User: My target is a DUF2917 domain-containing protein from Betaproteobacteria, possibly just one domain of it, and my binder is an antibody Fv.

Target: MELHLKAPLIALAPGEVIALDDVAGATIKPTRGTVWITEEGDTADFVLRPGERRVVQNEGRTVVQAIDCAWISIRESLPEAA

Starting Fv: VH: QVQLQESGPGLVKPSETLSLTCTVSGFSGDPYMLHWVRQAPGKGLEWLGVIGETGFTNYNTPFTSRLTISVDTSKNQFSLKLSSVTAADTAVYYCARNYFISFDHWGQGTLVTVSS VL: EIVLTQSPDFQSVTPKEKVTITCRASQSGITFNHWYQQKPDQSPKLLIKHSSLLMSGIPSRFSGSGSGTDFTLTINSLEAEDAATYYCQQLQSGSLTFGQGTKLEIK

Co-folded model of the target and the binder:
Amino acid sequence: MELHLKAPLIALAPGEVIALDDVAGATIKPTRGTVWITEEGDTADFVLRPGERRVVQNEGRTVVQAIDCAWISIRESLPEAA
Amino acid sequence: QVQLQESGPGLVKPSETLSLTCTVSGFSGDPYMLHWVRQAPGKGLEWLGVIGETGFTNYNTPFTSRLTISVDTSKNQFSLKLSSVTAADTAVYYCARNYFISFDHWGQGTLVTVSS
Amino acid sequence: EIVLTQSPDFQSVTPKEKVTITCRASQSGITFNHWYQQKPDQSPKLLIKHSSLLMSGIPSRFSGSGSGTDFTLTINSLEAEDAATYYCQQLQSGSLTFGQGTKLEIK
């Protein structure tokens, strides 16, 4: 299942987590605060600070956790013409 | 090479305030959250609360009226205060680092006994 | 509020046998399940993160699986040094819950 979002902004309380399922290709960007990102099946975890971004690499569950209060943008990459 | 060390008095009288410090060393500059977890003798692990580097906290519900967790980021020192203690608060108290949703580093723990 | 219930609470086991410990969440988890080992008079040690990923230095006889509300820790050929108490743990909305623990002893 593919996530279709147009620059939604999600507020996370300190330590709050959200789970995103089957969002490979989506871009996650914190606009305020710092978040941790973990993707199912991936041994590496990522810290994103404000202004940084990550494109989700894997299908399955992606978990985003706020270290402190954070606001994140989740954007789907636009499909390319074949 | 991250190291956590709990310190504080090992004996506290009933109705007084339990006060502990956790010092974090070997930190590489990556952000983390610091948790306090306790374990009564012969019992399981009980999460008390968490603090971020900017001082935001979240406490386990039974402790919200008695627990204060604080941080001095200039010293990488975290503090736990638990007020109005009783014998039920006798436990080994741990600080633990939250890195990527799990606790990858724990202090050695410090026993606090609540007794007259 | 999520409650994690482990089974069994206690088990006396023979070396070389397979041991299975379960962890059931009262609601579907938001995050992954983690497993910790605590030997007598020691701090807990993270064994498995994200339900199934072994931490560096943990013997391959340990494995984890599960999803949703049901998670399992397996020790495929128990060694004497595996006598310990095992805890599952999950994170939800900034709060943490541990299971009540499973104590394994060697016969």

What does the site look like?

Advisor: It spans strands carrying V17, W36, T38, D45 to V47, R61, V63 and Q65, plus loops carrying P14, E40 and I67 to C69. All structures and binding effects here are computed rather than measured, and may be mistaken. Numbering is sequential along each chain; binder residues are marked VH or VL, and unmarked ones are the target's. Each round is compared with the reference, the best design so far.

User: What happens with G to R at position 52 and Y to L at position 99, both in VH?

Advisor: Predicted affinity is lower, so the start remains the reference. In CDR-H2, arginine lies against P14 and I67, where glycine only grazes I67. In CDR-H3, leucine replaces a faint W36 contact with a backbone hydrogen bond. However, VH F56 loses C69, and VH F100 shifts from V47 toward I37, T38 and V63, which may outweigh those gains.

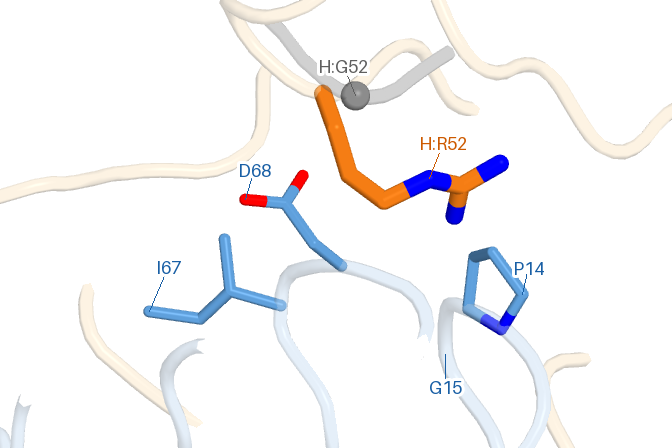
VH G to R at position 52, with the old residue gray, the new one orange, and target P14, G15, I67 and D68 blue. Each close-up shows one of several predicted models, with close polar atoms joined by dashes; only those that persist from model to model count as bonds in the text.

User: And F to T at position 56 of VH?

Advisor: This is predicted to be harmless, but brings no gain and is not kept. The CDR-H2 ring covers P14, D68 and C69, while threonine reaches only C69, suggesting that the wider coverage adds little.

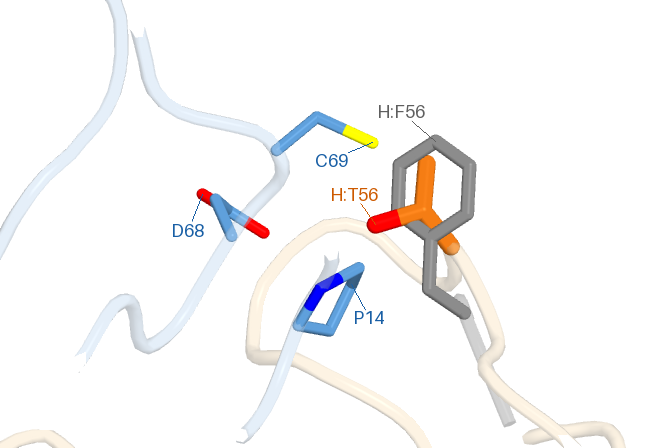
VH F to T at position 56, beside target P14, D68 and C69.

User: What about K to G at position 49 of VL?

Advisor: It is predicted to impair binding, so lysine stays. This framework residue forms a salt bridge with D45, whereas glycine makes no lasting contact. Losing the charge pair is the likely cost.

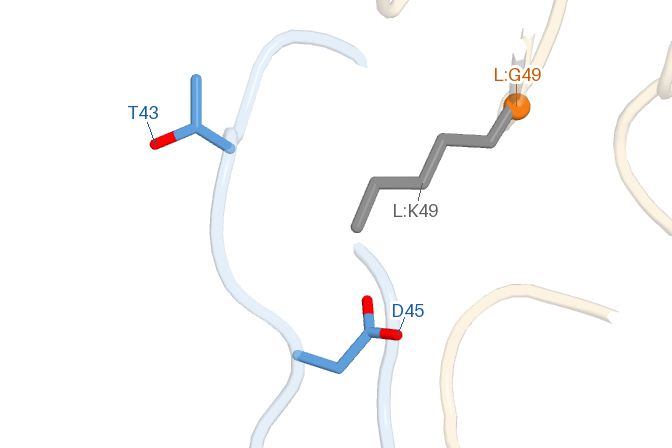
VL K to G at position 49, near target T43 and D45.

User: How about I to L at position 101 of VH, with I to V at position 30 of VL?

Advisor: Predicted affinity is higher, and this becomes the reference. In CDR-H3, isoleucine meets only V63, while leucine, branching farther from the backbone, also reaches T38 and Q65. In CDR-L1, valine trades packing against V17 for a backbone hydrogen bond to R61. Either substitution could be responsible.

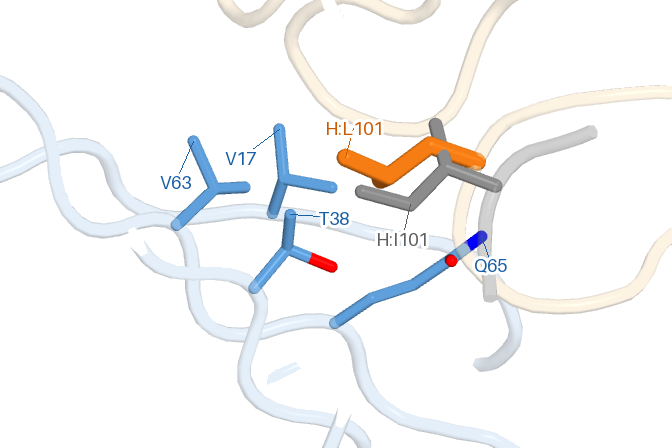
VH I to L at position 101, with target V17, T38, V63 and Q65.

User: What of F to I at position 100 of VH, plus G to S at position 94 of VL?

Advisor: The pair is predicted to be harmful and is dropped. Phenylalanine spans W36, D45, F46 and V47; isoleucine holds only W36 and D45, and VH L101 loses T38. In CDR-L3, serine settles against E16, which glycine only brushes, and VL S93 gains a backbone hydrogen bond with V17. These gains apparently cannot replace the ring.

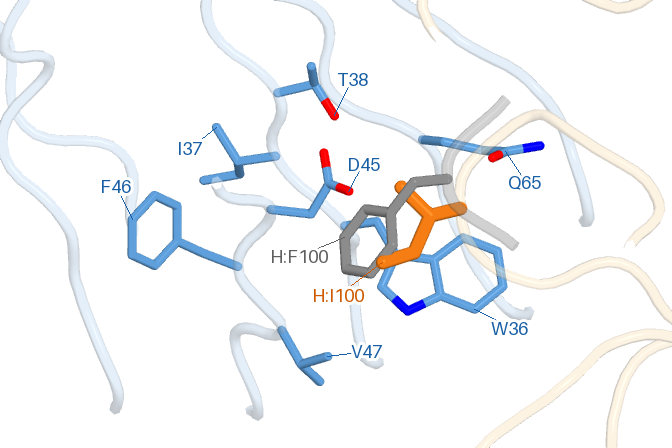
VH F to I at position 100, facing target W36, D45, F46 and V47.

User: And F to Y at position 100 of VH, with G to L at position 94 of VL?

Advisor: Predicted affinity is about unchanged, so the reference stands. Tyrosine retains W36, D45 and F46, though not V47. Leucine meets E16, and VL S93 again bonds with V17. The contrast with the previous round suggests that an aromatic ring suits this patch.

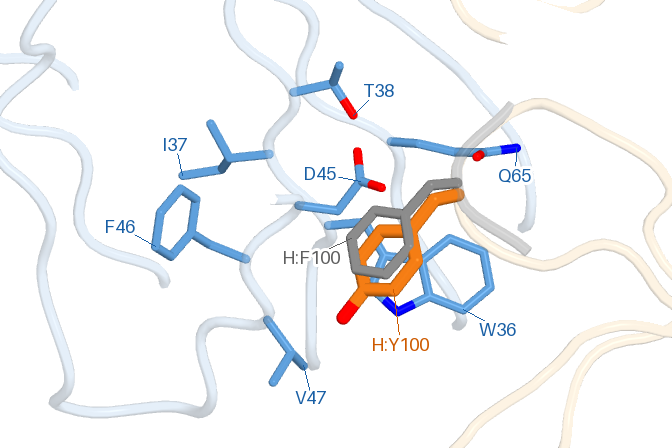
VH F to Y at position 100, facing target W36, D45, F46 and V47.

User: In VL, what do G to V at position 29 and F to L at position 32 do?

Advisor: They are predicted to be harmless, without displacing the reference. Valine loses glycine's glancing contact with R61. Leucine keeps T38, E40 and V63 but gives up E39 and R61, so a smaller hydrophobic side chain seems adequate here.

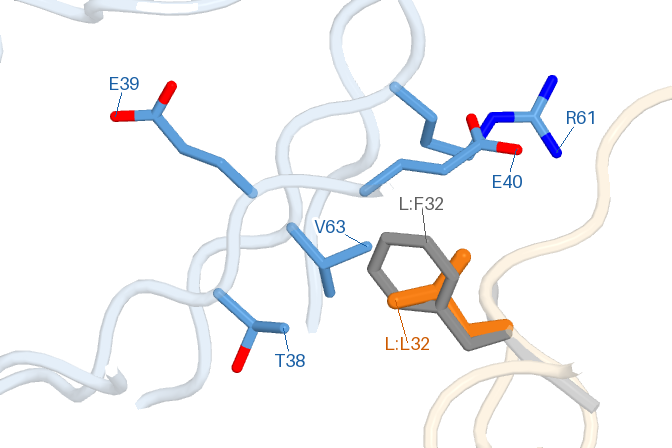
VL F to L at position 32, among target T38, E39, E40, R61 and V63.

User: In VH, what about F to Y at position 56 and Y to P at position 99?

Advisor: Together they are predicted to impair binding, and neither is kept. Tyrosine adds D68 to the reference's P14 contact, and proline stays against W36, adding a backbone hydrogen bond. But VH F100 moves off F46 and V47, and VH M33 loses Q65. Proline's rigid backbone may be reshaping CDR-H3.

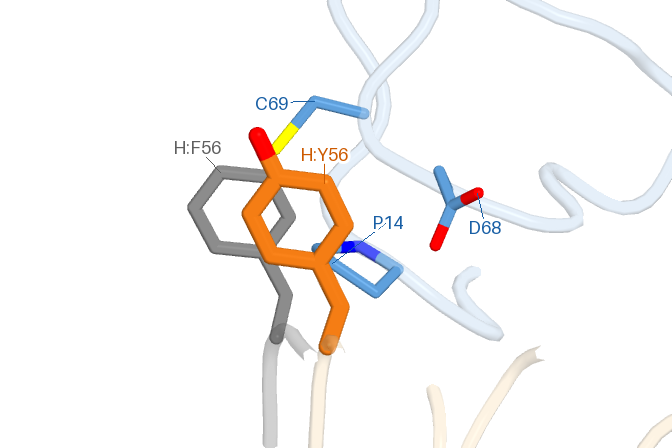
VH F to Y at position 56, beside target P14, D68 and C69.

User: Suppose VH has F to Y at position 56 with E to P at position 53?

Advisor: Predicted affinity stays level, and the reference is unchanged. Proline rests on I67 and D68, where glutamate only skims I67, and tyrosine adds D68 and C69. Extra contact with this loop seems to buy little. The result also points toward VH P99 as the previous round's liability, without isolating it.

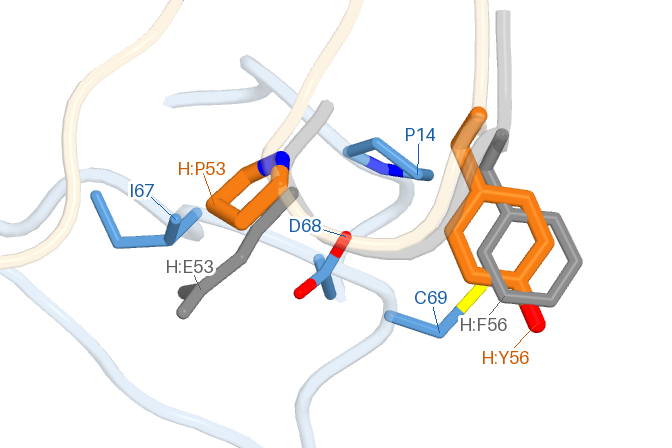
VH F to Y at position 56 and E to P at position 53, with target P14, I67, D68 and C69.

User: What follows from F to W at position 100 of VH and H to Q at position 50 of VL?

Advisor: Predicted affinity is lower, so both are discarded. Tryptophan covers the same residues as phenylalanine. In CDR-L2, glutamine loses histidine's packing on T38 and hydrogen bond to D45; VH L101 also loses T38, and VL V30 its bond to R61. The bulkier ring, the missing histidine or both could be the cause.

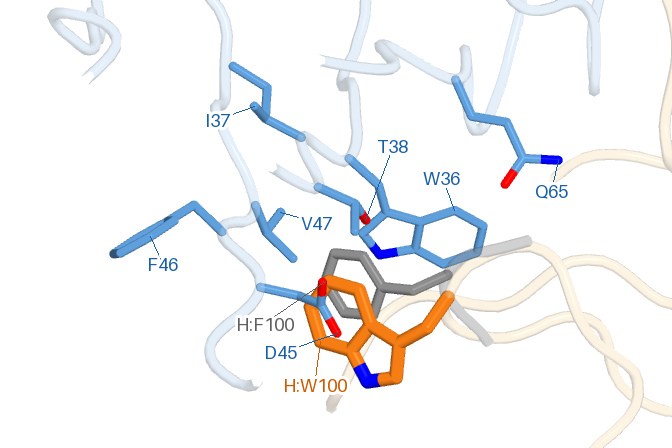
VH F to W at position 100, facing target W36, D45, F46 and V47.

User: And N to Q at position 98 of VH?

Advisor: This substitution is predicted to improve binding and joins the reference. Asparagine hardly reaches W36 and Q65. Glutamine, a methylene longer, lies against W36 and hydrogen bonds to Q65, while VL G29 gains a backbone bond to R61. The extra reach plausibly explains the gain.

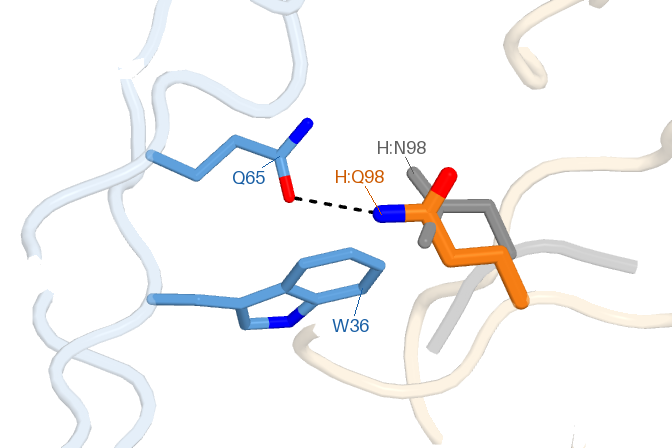
VH N to Q at position 98, near target W36 and Q65.

User: How do F to L at position 100 of VH and L to Y at position 53 of VL fare?

Advisor: They are predicted to be harmful and are left behind. Either residue at VL position 53 touches T43, but VH L100 loses F46 and V47. Although VH Y99 picks up V47, the outcome echoes the isoleucine variant, again suggesting a need for the ring.

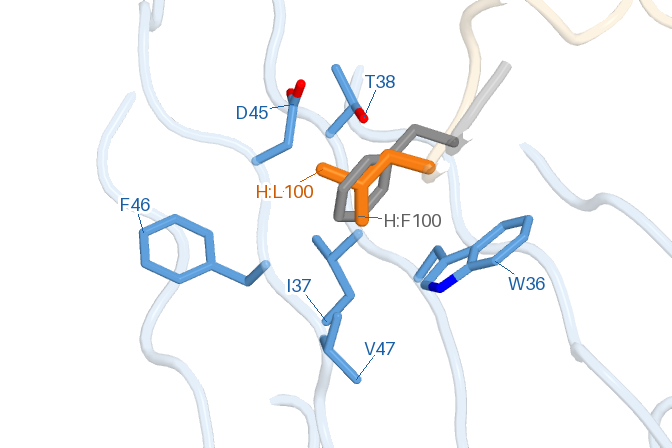
VH F to L at position 100, facing target W36, D45, F46 and V47.

User: What about Q to M at position 98 of VH, with T to H at position 31 of VL?

Advisor: The combination is predicted to be helpful and becomes the reference. Methionine only grazes W36 and Q65, giving up glutamine's hydrogen bond, but VH L101 gains packing and a backbone bond with Q65. Histidine exchanges threonine's V17 contact for a backbone bond to R61, which VL G29 loses, and VL V30 reaches D21. The benefit may come from neighbors resettling, and neither substitution can take sole credit.

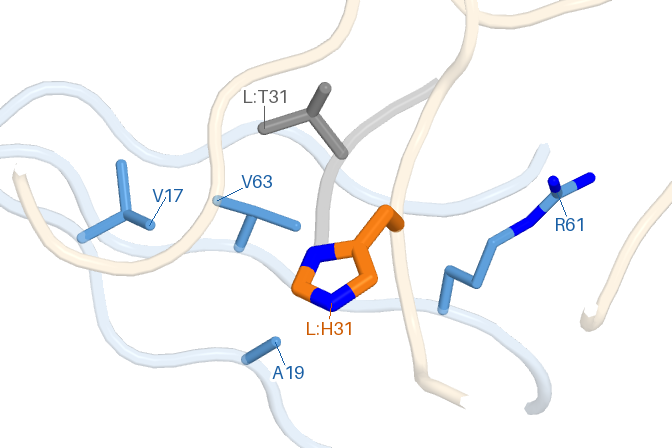
VL T to H at position 31, with target V17, A19, R61 and V63.

User: And F to N at position 32 of VL?

Advisor: Predicted affinity is far lower, so phenylalanine stays. Its ring sits against T38, E40, R61 and V63, whereas small, polar asparagine scarcely touches the patch. VL S51 and VL G66 also lose hydrogen bonds to R61. Since leucine is tolerated, hydrophobic bulk appears to be what matters.

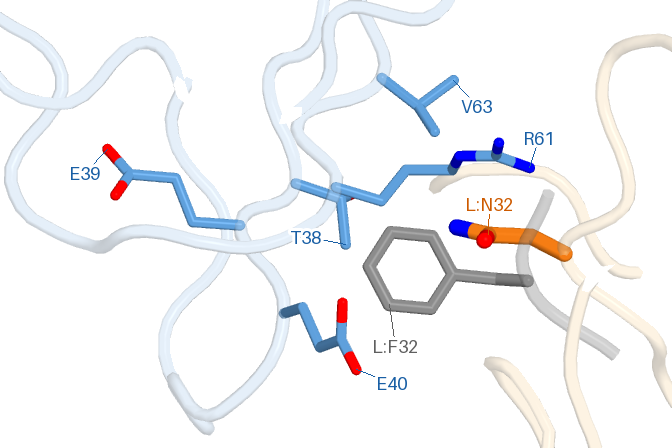
VL F to N at position 32, among target T38, E39, E40, R61 and V63.

User: What does L to Y at position 101 of VH do?

Advisor: It is predicted to impair binding severely and is rejected. Tyrosine still contacts T38, V63 and Q65, replacing the backbone bond to Q65 with hydrogen bonds to W36, T38 and V63. Meanwhile, VL V30 loses D21 and R61, and VL H31 its bond to R61. The larger ring may crowd the interface, though contacts alone do not explain so large a drop.

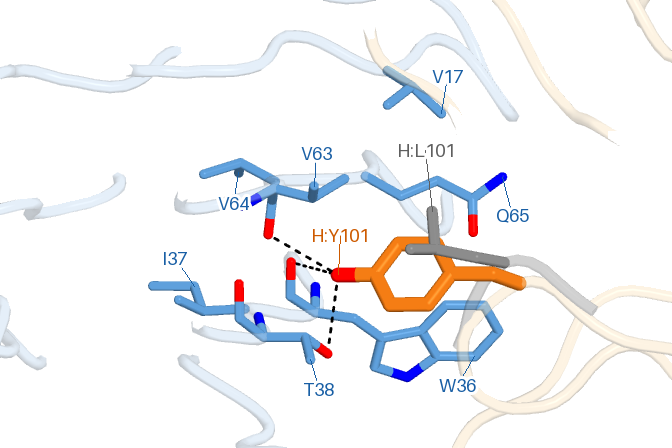
VH L to Y at position 101, with target W36, T38, V63 and Q65.

User: And S to H at position 93 of VL?

Advisor: The change is predicted to be harmless, leaving the reference as it is. Both residues bond backbone to backbone with V17, which probably makes the side chain unimportant.

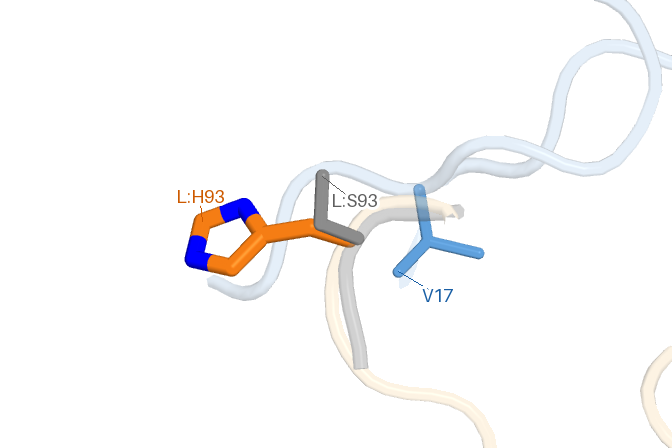
VL S to H at position 93, beside target V17.

User: Which design comes out best overall?

Advisor: The one carrying VH M98, VH L101, VL V30 and VL H31. Its predicted affinity is far higher than the start's, and its interface is modelled with confidence.

Final Fv: VH: QVQLQESGPGLVKPSETLSLTCTVSGFSGDPYMLHWVRQAPGKGLEWLGVIGETGFTNYNTPFTSRLTISVDTSKNQFSLKLSSVTAADTAVYYCARMYFLSFDHWGQGTLVTVSS VL: EIVLTQSPDFQSVTPKEKVTITCRASQSGVHFNHWYQQKPDQSPKLLIKHSSLLMSGIPSRFSGSGSGTDFTLTINSLEAEDAATYYCQQLQSGSLTFGQGTKLEIK

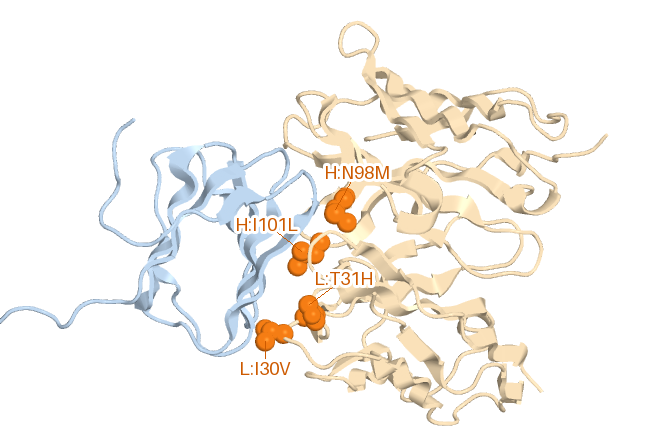
The whole final complex, with the target pale blue, the binder pale orange, and side chains that differ from the start as orange spheres.

User: What does this target want from a binder?

Advisor: The predictions favor close packing across its strands: phenylalanine or tyrosine at VH position 100 over W36, D45 and F46; leucine at VH position 101 against T38, V63 and Q65; and a sizeable hydrophobic residue at VL position 32. Around these, they favor VL K49 and probably VL H50 pairing with D45, and CDR-L1 backbone bonding to R61. At VH position 98, glutamine beats asparagine, and methionine together with VL H31 does better still. VH position 56 and VL position 93 look tolerant.

They argue most strongly against asparagine at VL position 32 and tyrosine at VH position 101. They also disfavor removing the D45 salt bridge and, judging from paired substitutions, placing aliphatic residues at VH position 100 or leucine or proline at VH position 99.